# Sequence changes in an antibody Fv modelled against a FeoA-like protein

A strand leucine, exposed enough to meet both antibody chains, marked the modelled site on the target, a ferrous iron transporter FeoA-like domain-containing protein from Sphingomonadales.

Target sequence: MDSRSQVTSQTLDALATGLTASVAGIAPSAGPLTHRLIELGFDEGALVEVIHQAPLGDPIAVRVDGSVVALRRALANHVLLADPA

Starting Fv: VH: EVQLLESGGGLVQPGGSLRLSCAASGFTFSSSHMSWVRQAPGKGLEWVSSISPSGRSTYYADSVKGRFTISRDNSKNTLYLQMNSLRAEDTAVYYCARINIVTAGGKPYEDVWGQGTTVTVSS VL: QAVLTQPASLSASPGASASLTCTLRSGINVGDYSIYWYQQKPGSPPQYLLRYLSDSSKQQGSGVPSRFSGSKDASANAGILLISGLQSEDEADYYCMILQSNIFVFGGGTKLTVL

Co-folded model of the target and the binder:
């Protein structure tokens, strides 16, 4: 399997409020958190939107799979986004 | 420049099958989430199906699940919709669309829609 | 119960304003969704107009006149498309759309007539 920890593409923690992106996958750096992020809805092809951030900028509120989840940016950094450009 | 062009529509009897194609150009197709949206005569827009950039994840409206299959060939920049067990209520113009209007860190991209291809299901 | 409800038709005079509503069903909070708006004229595909999440997060479609704007009415659980200074070419069908659980959901559309 190709190492996704070497990819410099955008991650969910860099997605600005109000923007929507498609999940490309979960970075290998997530390790044991991979299955948890997939259970939250961050599997390949999922469409995600950052709808809000806390006053200090962390956590972010992300709408995914019909739910709004509060997600620490350290966790969001493991969610890789497709660039449709 | 950026274009989507649908083909494969036509007249078919109930229970029949058709395969729609959508040729994409002017953008990086393999990085794009793609969709089919239909519109019955005199009616509103109805989302039909979507597919992830890799093609591994597919999504369907309840009205077409089990009958329609979305697919893509990224080497040919082409999106497909295989429609089986067609019913009269599937009669519509079928649009190919890129509804993913925002990139992850850049300037938003606009939706791209084709001109549509007409499917008529009648005896 | 439909996810998004739009009135079937609306009429307004040239130069006036039209306020097109898109109401989300109970259990779905309009504050959590970007509301996308589309214009469609007969014989043509839909054209993207704008997206509205909040005043700090919104986007006007390319070439879309500034007289088109989005907002929300939280007490009505609705997105709003405002078209000011109505012109005859604004006569069209207007659709709202949201992204819900990896599917796109369109409203039923509003036919705007400019009398």
């Amino acid at each position: 399997m190709d190492s996704r920890s070497q990819v410099t593409s955008q991650t969910l923690d860099a997605l600005a409020t109000g923007l929507t992106a498609s999940v490309a996958g979960i970075a290998p750096s997530a390790g044991p958190l991979t299955h948890r992020l997939i259970e939250l809805g961050f599997d390949e092809g999922a469409l995600v939107e950052v709808i809000h951030q806390a006053p200090l900028g962390d956590p972010i509120a992300v709408r995914v799979d019909g739910s709004v989840v509060a997600l620490r940016r350290a966790l969001a950094n493991h969610v890789l986004l497709a660039d449709p450009a | 420049e950026v274009q989507l062009l649908e083909s494969g529509g036509g007249l078919v009897q109930p229970g029949g099958s058709l395969r729609l194609s959508c040729a994409a150009s002017g953008f990086t197709f393999s990085s794009s989430h793609m969709s089919w949206v239909r519109q019955a005569p005199g009616k509103g827009l109805e989302w039909v199906s979507s597919i992830s950039p890799s093609g591994r994840s597919t999504y369907y409206a309840d009205s077409v699940k089990g009958r329609f299959t979305i697919s893509r060939d990224n080497s040919k920049n082409t999106l497909y919709l295989q429609m089986n067990s067609l019913r009269a209520e599937d009669t519509a113009v079928y649009y190919c669309a890129r509804i993913n209007i925002v990139t992850a860190g850049g300037k938003p991209y606009e939706d791209v829609w084709g001109q549509g291809t007409t499917v008529t299901v009648s005896s | 119960q439909a996810v998004l409800t739009q009135p079937a038709s609306l009429s307004a005079s040239p130069g006036a304003s039209a306020s097109l509503t898109c109401t989300l069903r109970s259990g779905i909070n309009v504050g959590d969704y970007s509301i996308y708006w589309y214009q469609q004229k007969p014989g043509s595909p839909p054209q993207y107009l704008l997206r509205y999440l909040s005043d700090s997060s919104k986007q006007q479609g390319s070439g879309v006149p500034s007289r088109f704007s989005g907002s929300k009415d939280a007490s009505a659980n609705a997105g709003i498309l405002l078209i000011s200074g109505l012109q005859s070419e604004d006569e069209a069908d207007y659709y709202c759309m949201i992204l819900q659980s990896n599917i796109f959901v369109f409203g039923g559309g509003t036919k705007l007539t400019v009398l």

Binder residues carry H: or L: for the heavy or light chain, target residues have no prefix, and numbering is sequential along each chain. Initially, H:H33, L:L99 and L:F104 surrounded that leucine, L47. Serines in CDR-H2 hydrogen-bonded to E44, while CDR-L1 reached E49, I51 and R63. The effect of each change was inferred from a predicted interface, so structures and outcomes alike were computed rather than measured.

Design 1. H:S31R and L:N102A altered the starting Fv at a serine resting on P84 and an asparagine hydrogen-bonded to the L47 backbone. In this variant, the predicted interaction was strongly disfavoured, and the start remained the working design. No reliable pose emerged. Losing the amide or accommodating a long arginine could have been responsible.

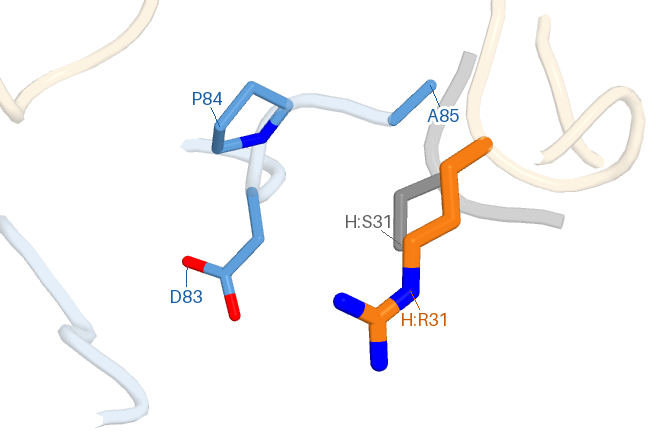
H:S31R is shown near D83, P84 and A85, with the old side chain gray, the new one orange and target residues blue. Here and below, any dashes link polar atoms that lie close in one sampled model; the text follows the consensus of the predictions, so the two can differ.

Design 2. H:R56K, H:T103K and L:L99I came together. The arginine had grazed E44, the threonine had brushed L15, L19, D83 and P84, and the leucine had lain against L47. The Fv was predicted to bind more readily, and this became the working design. H:K103 settled against P84 and A85, while L:I99 added T20 to its packing and kept its backbone hydrogen bond to R63. H:K56 stayed peripheral. The added packing probably helped, although no change was isolated.

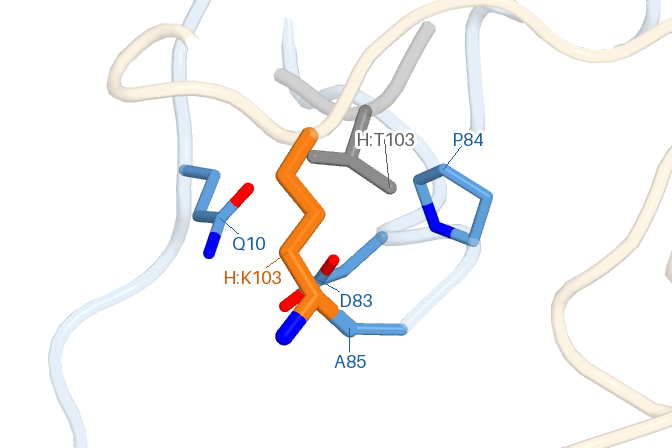
H:T103K is shown with Q10, D83, P84 and A85.

Design 3. H:V102G, L:Y33E and L:L53N replaced side chains lying against L19 and T20, against R63, and against I51, respectively. Predicted binding went down sharply. H:G102 made a backbone hydrogen bond with T20, and salt bridges joined L:E33 to R63 and L:R51 to E49. However, L:N53 scarcely reached I51, and L:D32 left I51 and V68. The new charge pairs apparently could not compensate for lost packing, and glycine may also have loosened CDR-H3.

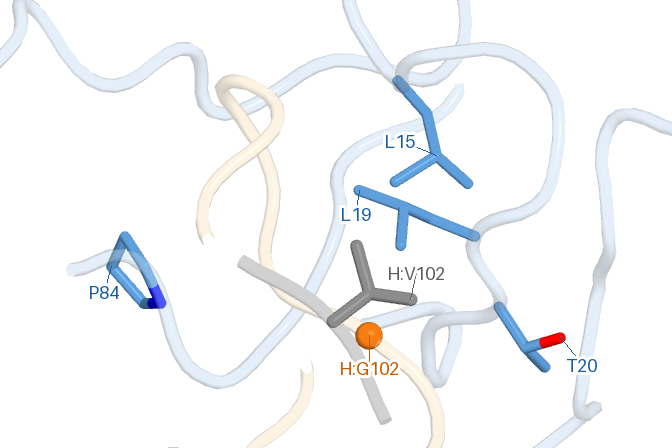
H:V102G is shown with L15, L19, T20 and P84.

Design 4. H:S31W, H:H33I and L:S34A replaced a serine then bonded to the D83 backbone, the histidine on L47 and a serine bonded to E49. Together they greatly weakened the modelled interaction, leaving no dependable pose. Alanine could not have kept the side-chain hydrogen bond to E49, and tryptophan may have crowded the target's C-terminal segment.

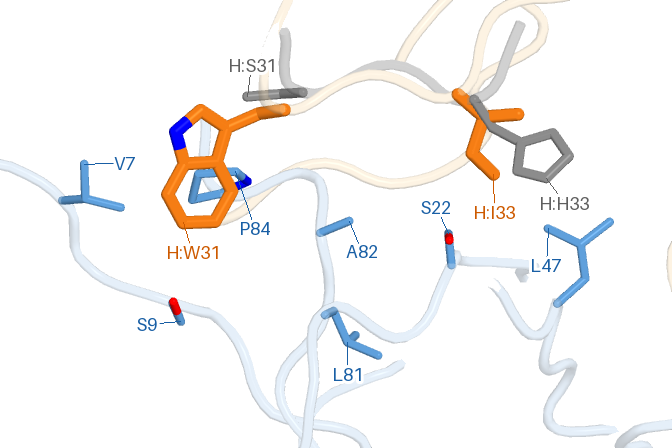
H:S31W and H:H33I are shown with S22, L47, A82 and P84.

Design 5. H:H33Y and L:R51S changed the histidine on L47 and a framework arginine that touched G18 and hydrogen-bonded to its backbone. Introducing them raised the predicted affinity, and both entered the working design. H:Y33 spanned S22 and L47. L:S51 made no lasting contact, but L:L53 gained G18, L:Q59 gained L19, and L:N102 bonded to the G45 backbone. H:P53 lost its packing on S22, and L:S57 its bond to T17. The larger ring may have covered the strands better, while the smaller serine may have let its neighbours approach.

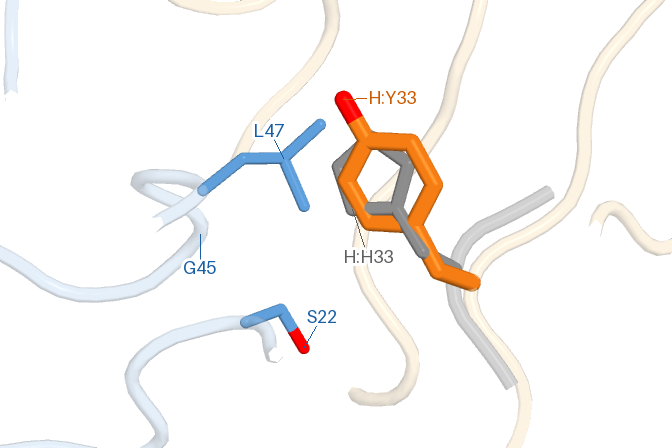
H:H33Y is shown with S22, G45 and L47.

Design 6. H:Y33F and L:N102D altered the tyrosine over S22 and L47 and the asparagine bonded to the G45 and L47 backbones. The modelled complex seemed far more loosely bound. Phenylalanine preserved the ring's contacts, whereas L:D102 kept the L47 bond, lost the G45 bond and sat against A46, close to D65. Charge repulsion was a plausible cause, as was the inability of a carboxylate to donate a hydrogen bond as an amide does.

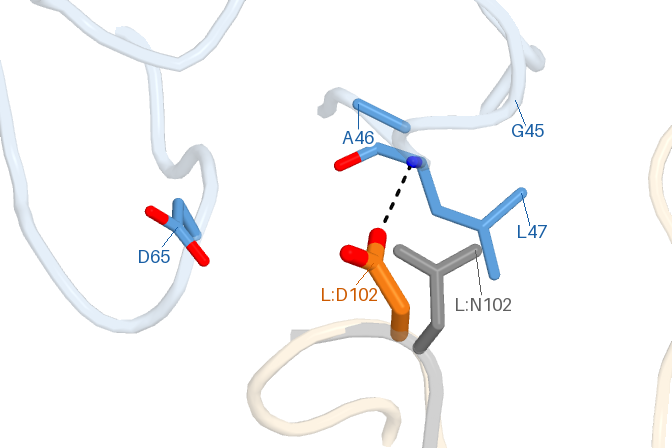
L:N102D is shown with G45, A46, L47 and D65.

Design 7. L:S57E and L:S101R replaced one serine touching T17 and another that met D65 and bonded to the G66 backbone. Interaction was predicted to be strongly disfavoured, and the Fv could not be placed reliably. Although arginine could in principle pair with D65, long charged side chains may have fitted poorly where serines had sat close to the target.

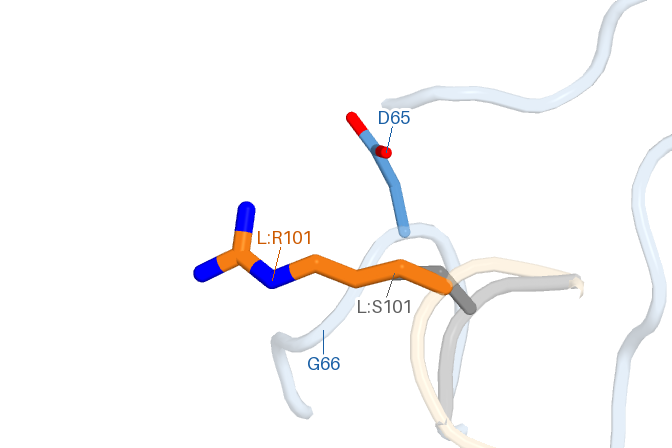
L:S101R is shown with D65 and G66.

Design 8. H:K56G, H:I101V and H:G105S were combined. The isoleucine had covered T20, A21 and L47 and shared a backbone hydrogen bond with T20, while the other residues had made little contact. The Fv was expected to bind much less readily. H:V101 met P84 in place of those partners, H:V102 left A21, and L:N102 lost its G45 bond. This suggested that CDR-H3 had shifted off the strand, possibly because valine was too short to hold it there.

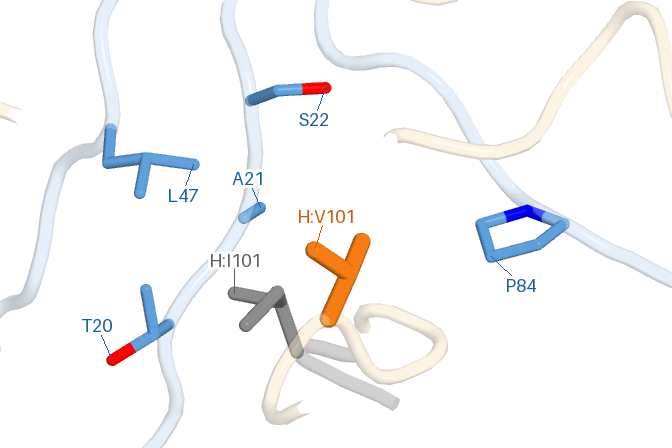
H:I101V is shown with T20, A21, L47 and P84.

Design 9. H:Y33F and L:Y36S changed the tyrosine on S22 and L47 and another hydrogen-bonded to T20. Computed binding fell steeply, with no trustworthy pose. Serine retained a hydroxyl but probably lacked the reach to offer it to T20, although the heavy-chain change could also have contributed.

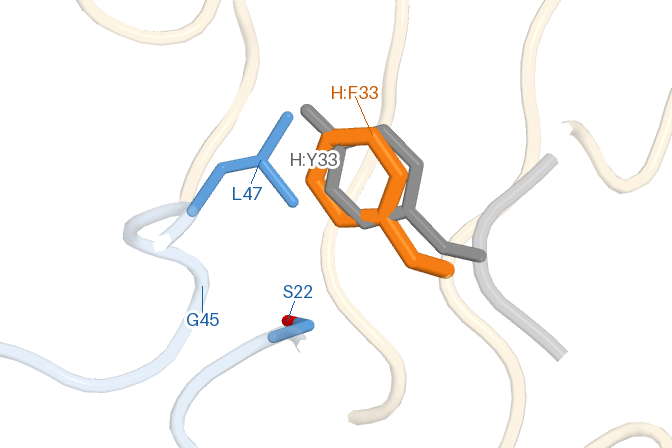
H:Y33F is shown with S22, G45 and L47.

Design 10. H:P53L, H:K56H and L:N102V replaced a proline brushing S22 and A82, a lysine grazing E44, and the asparagine bonded to G45 and L47. The set severely weakened the predicted interaction, and new contacts could not be assigned. Valine's lack of side-chain hydrogen bonding offered one explanation, and reshaping of CDR-H2 without its proline another.

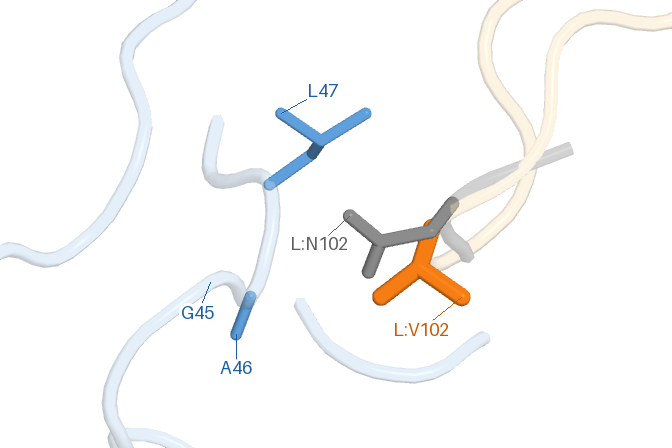
L:N102V is shown with G45, A46 and L47.

Design 11. H:S31K and L:L53Q altered a serine by then only skimming A82 to P84 and the leucine against G18 and I51. Introducing them lowered the expected affinity. H:K31 stayed marginal, L:Q53 kept I51 but not G18, and L:D32 lost I51. A polar amide probably suited this nonpolar patch less well than leucine.

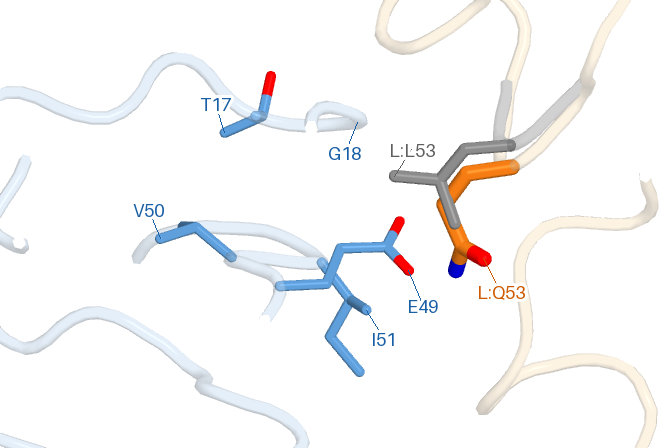
L:L53Q is shown with G18, E49 and I51.

Design 12. H:S31D and L:I99L changed the same serine and restored the original leucine at the position covering T20 and L47. The predicted complex seemed much looser. L:L99 retained the isoleucine's contacts, H:D31 lay against D83, and H:Y33 lost S22. Bringing two aspartates together may have been costly, but an effect of the reversion could not be excluded.

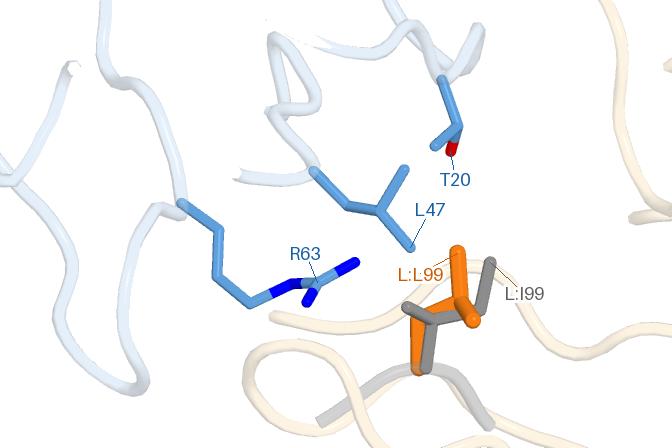
L:I99L is shown with T20, L47 and R63.

Design 13. H:Y33D and H:S54G removed the ring over S22 and L47 and a hydroxyl bonded to E44. Under this variant, the modelled interaction was disfavoured. H:D33 hydrogen-bonded to S22 but no longer covered L47, and H:G54 only grazed E44. The new polar contact apparently did not repay those losses.

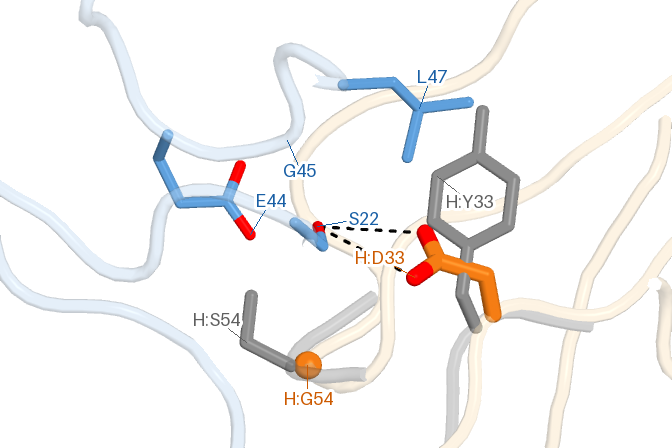
H:Y33D and H:S54G are shown with S22, E44 and L47.

Design 14. H:A104S and L:L53F replaced an alanine against A85 and the leucine on G18 and I51. The Fv was predicted to bind far less readily. H:S104 hardly reached A85, and L:F53 kept only I51. L:S57 exchanged T17 for a bond to the G18 backbone, while L:D32 lost I51 and H:Y33 lost S22. As with glutamine, replacing this leucine accompanied disturbed packing nearby, suggesting that shape mattered as well as hydrophobicity.

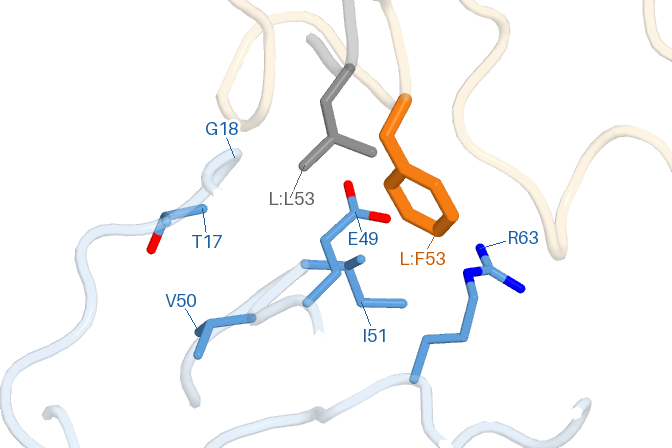
L:L53F is shown with T17, G18, I51 and R63.

Design 15. H:P53M, L:Y36L and L:S57V changed the proline near S22 and A82, the tyrosine bonded to T20 and the serine on T17. Predicted binding dropped greatly, and no pose was credible. Leucine could not have supplied the T20 hydrogen bond, but its share of the loss remained unknown.

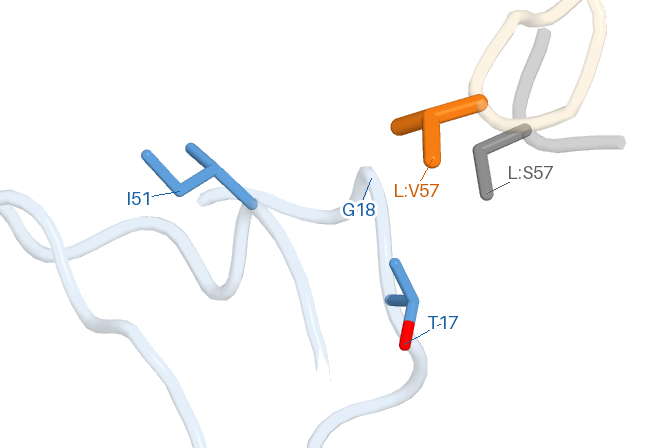
L:S57V is shown with T17, G18 and I51.

Design 16. H:Y33H, H:S54G and L:Y33F altered the ring on S22 and L47, a serine bonded to E44 and the ring against R63. They weakened the computed interaction. L:F33 kept R63, but H:H33 covered only L47, H:G54 lacked the E44 bond, and L:N102 lost its G45 bond and L47 packing. These central losses seemed to outweigh new contacts from H:T28 to A85 and H:Y109 to P84.

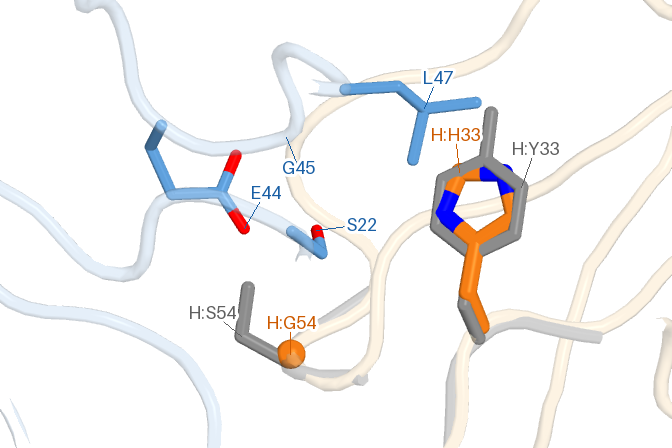
H:Y33H and H:S54G are shown with S22, E44, G45 and L47.

Design 17. H:S31E, H:Y33F and H:K107T replaced the serine near D83, the tyrosine on S22 and L47, and a lysine with no stable partner. Introducing them greatly lowered the predicted affinity. H:E31 pressed against D83 and bonded to its backbone, H:F33 kept the ring contacts, H:T107 brushed L19, and H:V102 lost A21. An acid beside D83 may again have been unfavourable, though the contacts did not clearly explain so large a fall.

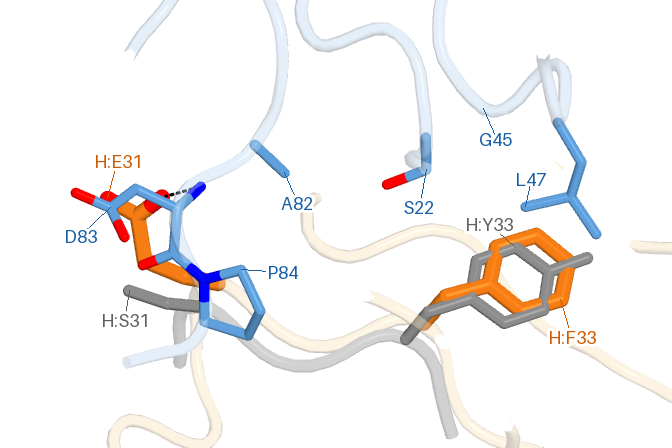
H:Y33F and H:S31E are shown with S22, L47, D83 and P84.

Design 18. H:S57E, H:Y59W and L:Y36N changed residues hydrogen-bonded to E44, the G45 backbone and T20, respectively. The modelled complex seemed far less tightly bound and had no well-defined pose. Glutamate would probably have repelled E44, and both tyrosine hydroxyls were gone.

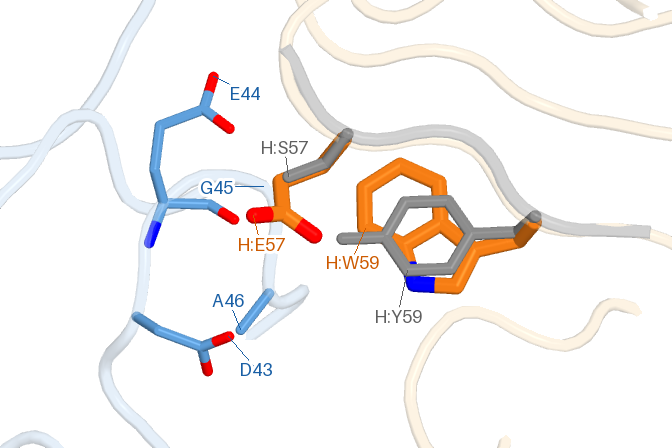
H:S57E and H:Y59W are shown with D43, E44, G45 and A46, with the variant laid onto the working design's pose.

Design 5 was the best overall, with predicted binding far better than the start. It carried H:R56K, H:T103K and L:L99I from design 2, together with H:H33Y and L:R51S.

Final Fv: VH: EVQLLESGGGLVQPGGSLRLSCAASGFTFSSSYMSWVRQAPGKGLEWVSSISPSGKSTYYADSVKGRFTISRDNSKNTLYLQMNSLRAEDTAVYYCARINIVKAGGKPYEDVWGQGTTVTVSS VL: QAVLTQPASLSASPGASASLTCTLRSGINVGDYSIYWYQQKPGSPPQYLLSYLSDSSKQQGSGVPSRFSGSKDASANAGILLISGLQSEDEADYYCMIIQSNIFVFGGGTKLTVL

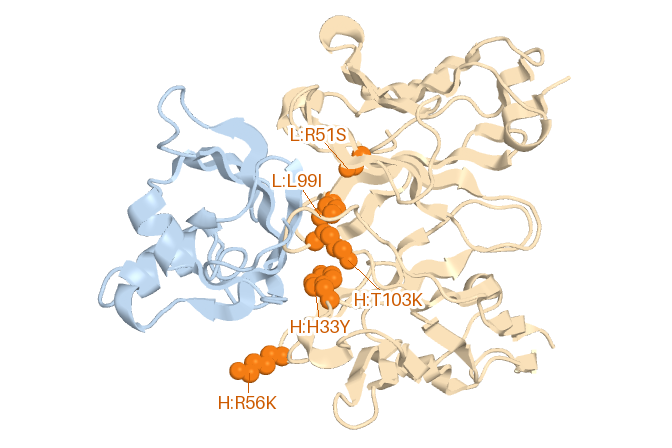
The final complex is shown with the target pale blue, the binder pale orange and side chains that differ from the start as orange spheres.

The predictions favoured nonpolar cover over L47 and the neighbouring T20 to S22 strand, supplied by H:Y33, H:I101, H:V102, L:I99 and L:F104, with the CDR-H3 backbone paired to T20. They also favoured leucine at L:53 against G18 and I51, and an aromatic ring at L:33 against R63.

Around this core, the preferred partners were neutral hydrogen-bonding side chains: H:S52, H:S54 and H:S57 for E44, H:Y59 and L:N102 for the backbone from G45 to L47, L:S34 for E49, L:Y36 for T20, and L:S101 for G66. A small residue at L:51 accompanied broader light-chain packing.

Designs fared worse in prediction when they placed acids near E44, D65 or D83, shortened core side chains, or replaced contacting serines with bulky residues. Because every design combined changes, these preferences remained inferences from groups of substitutions.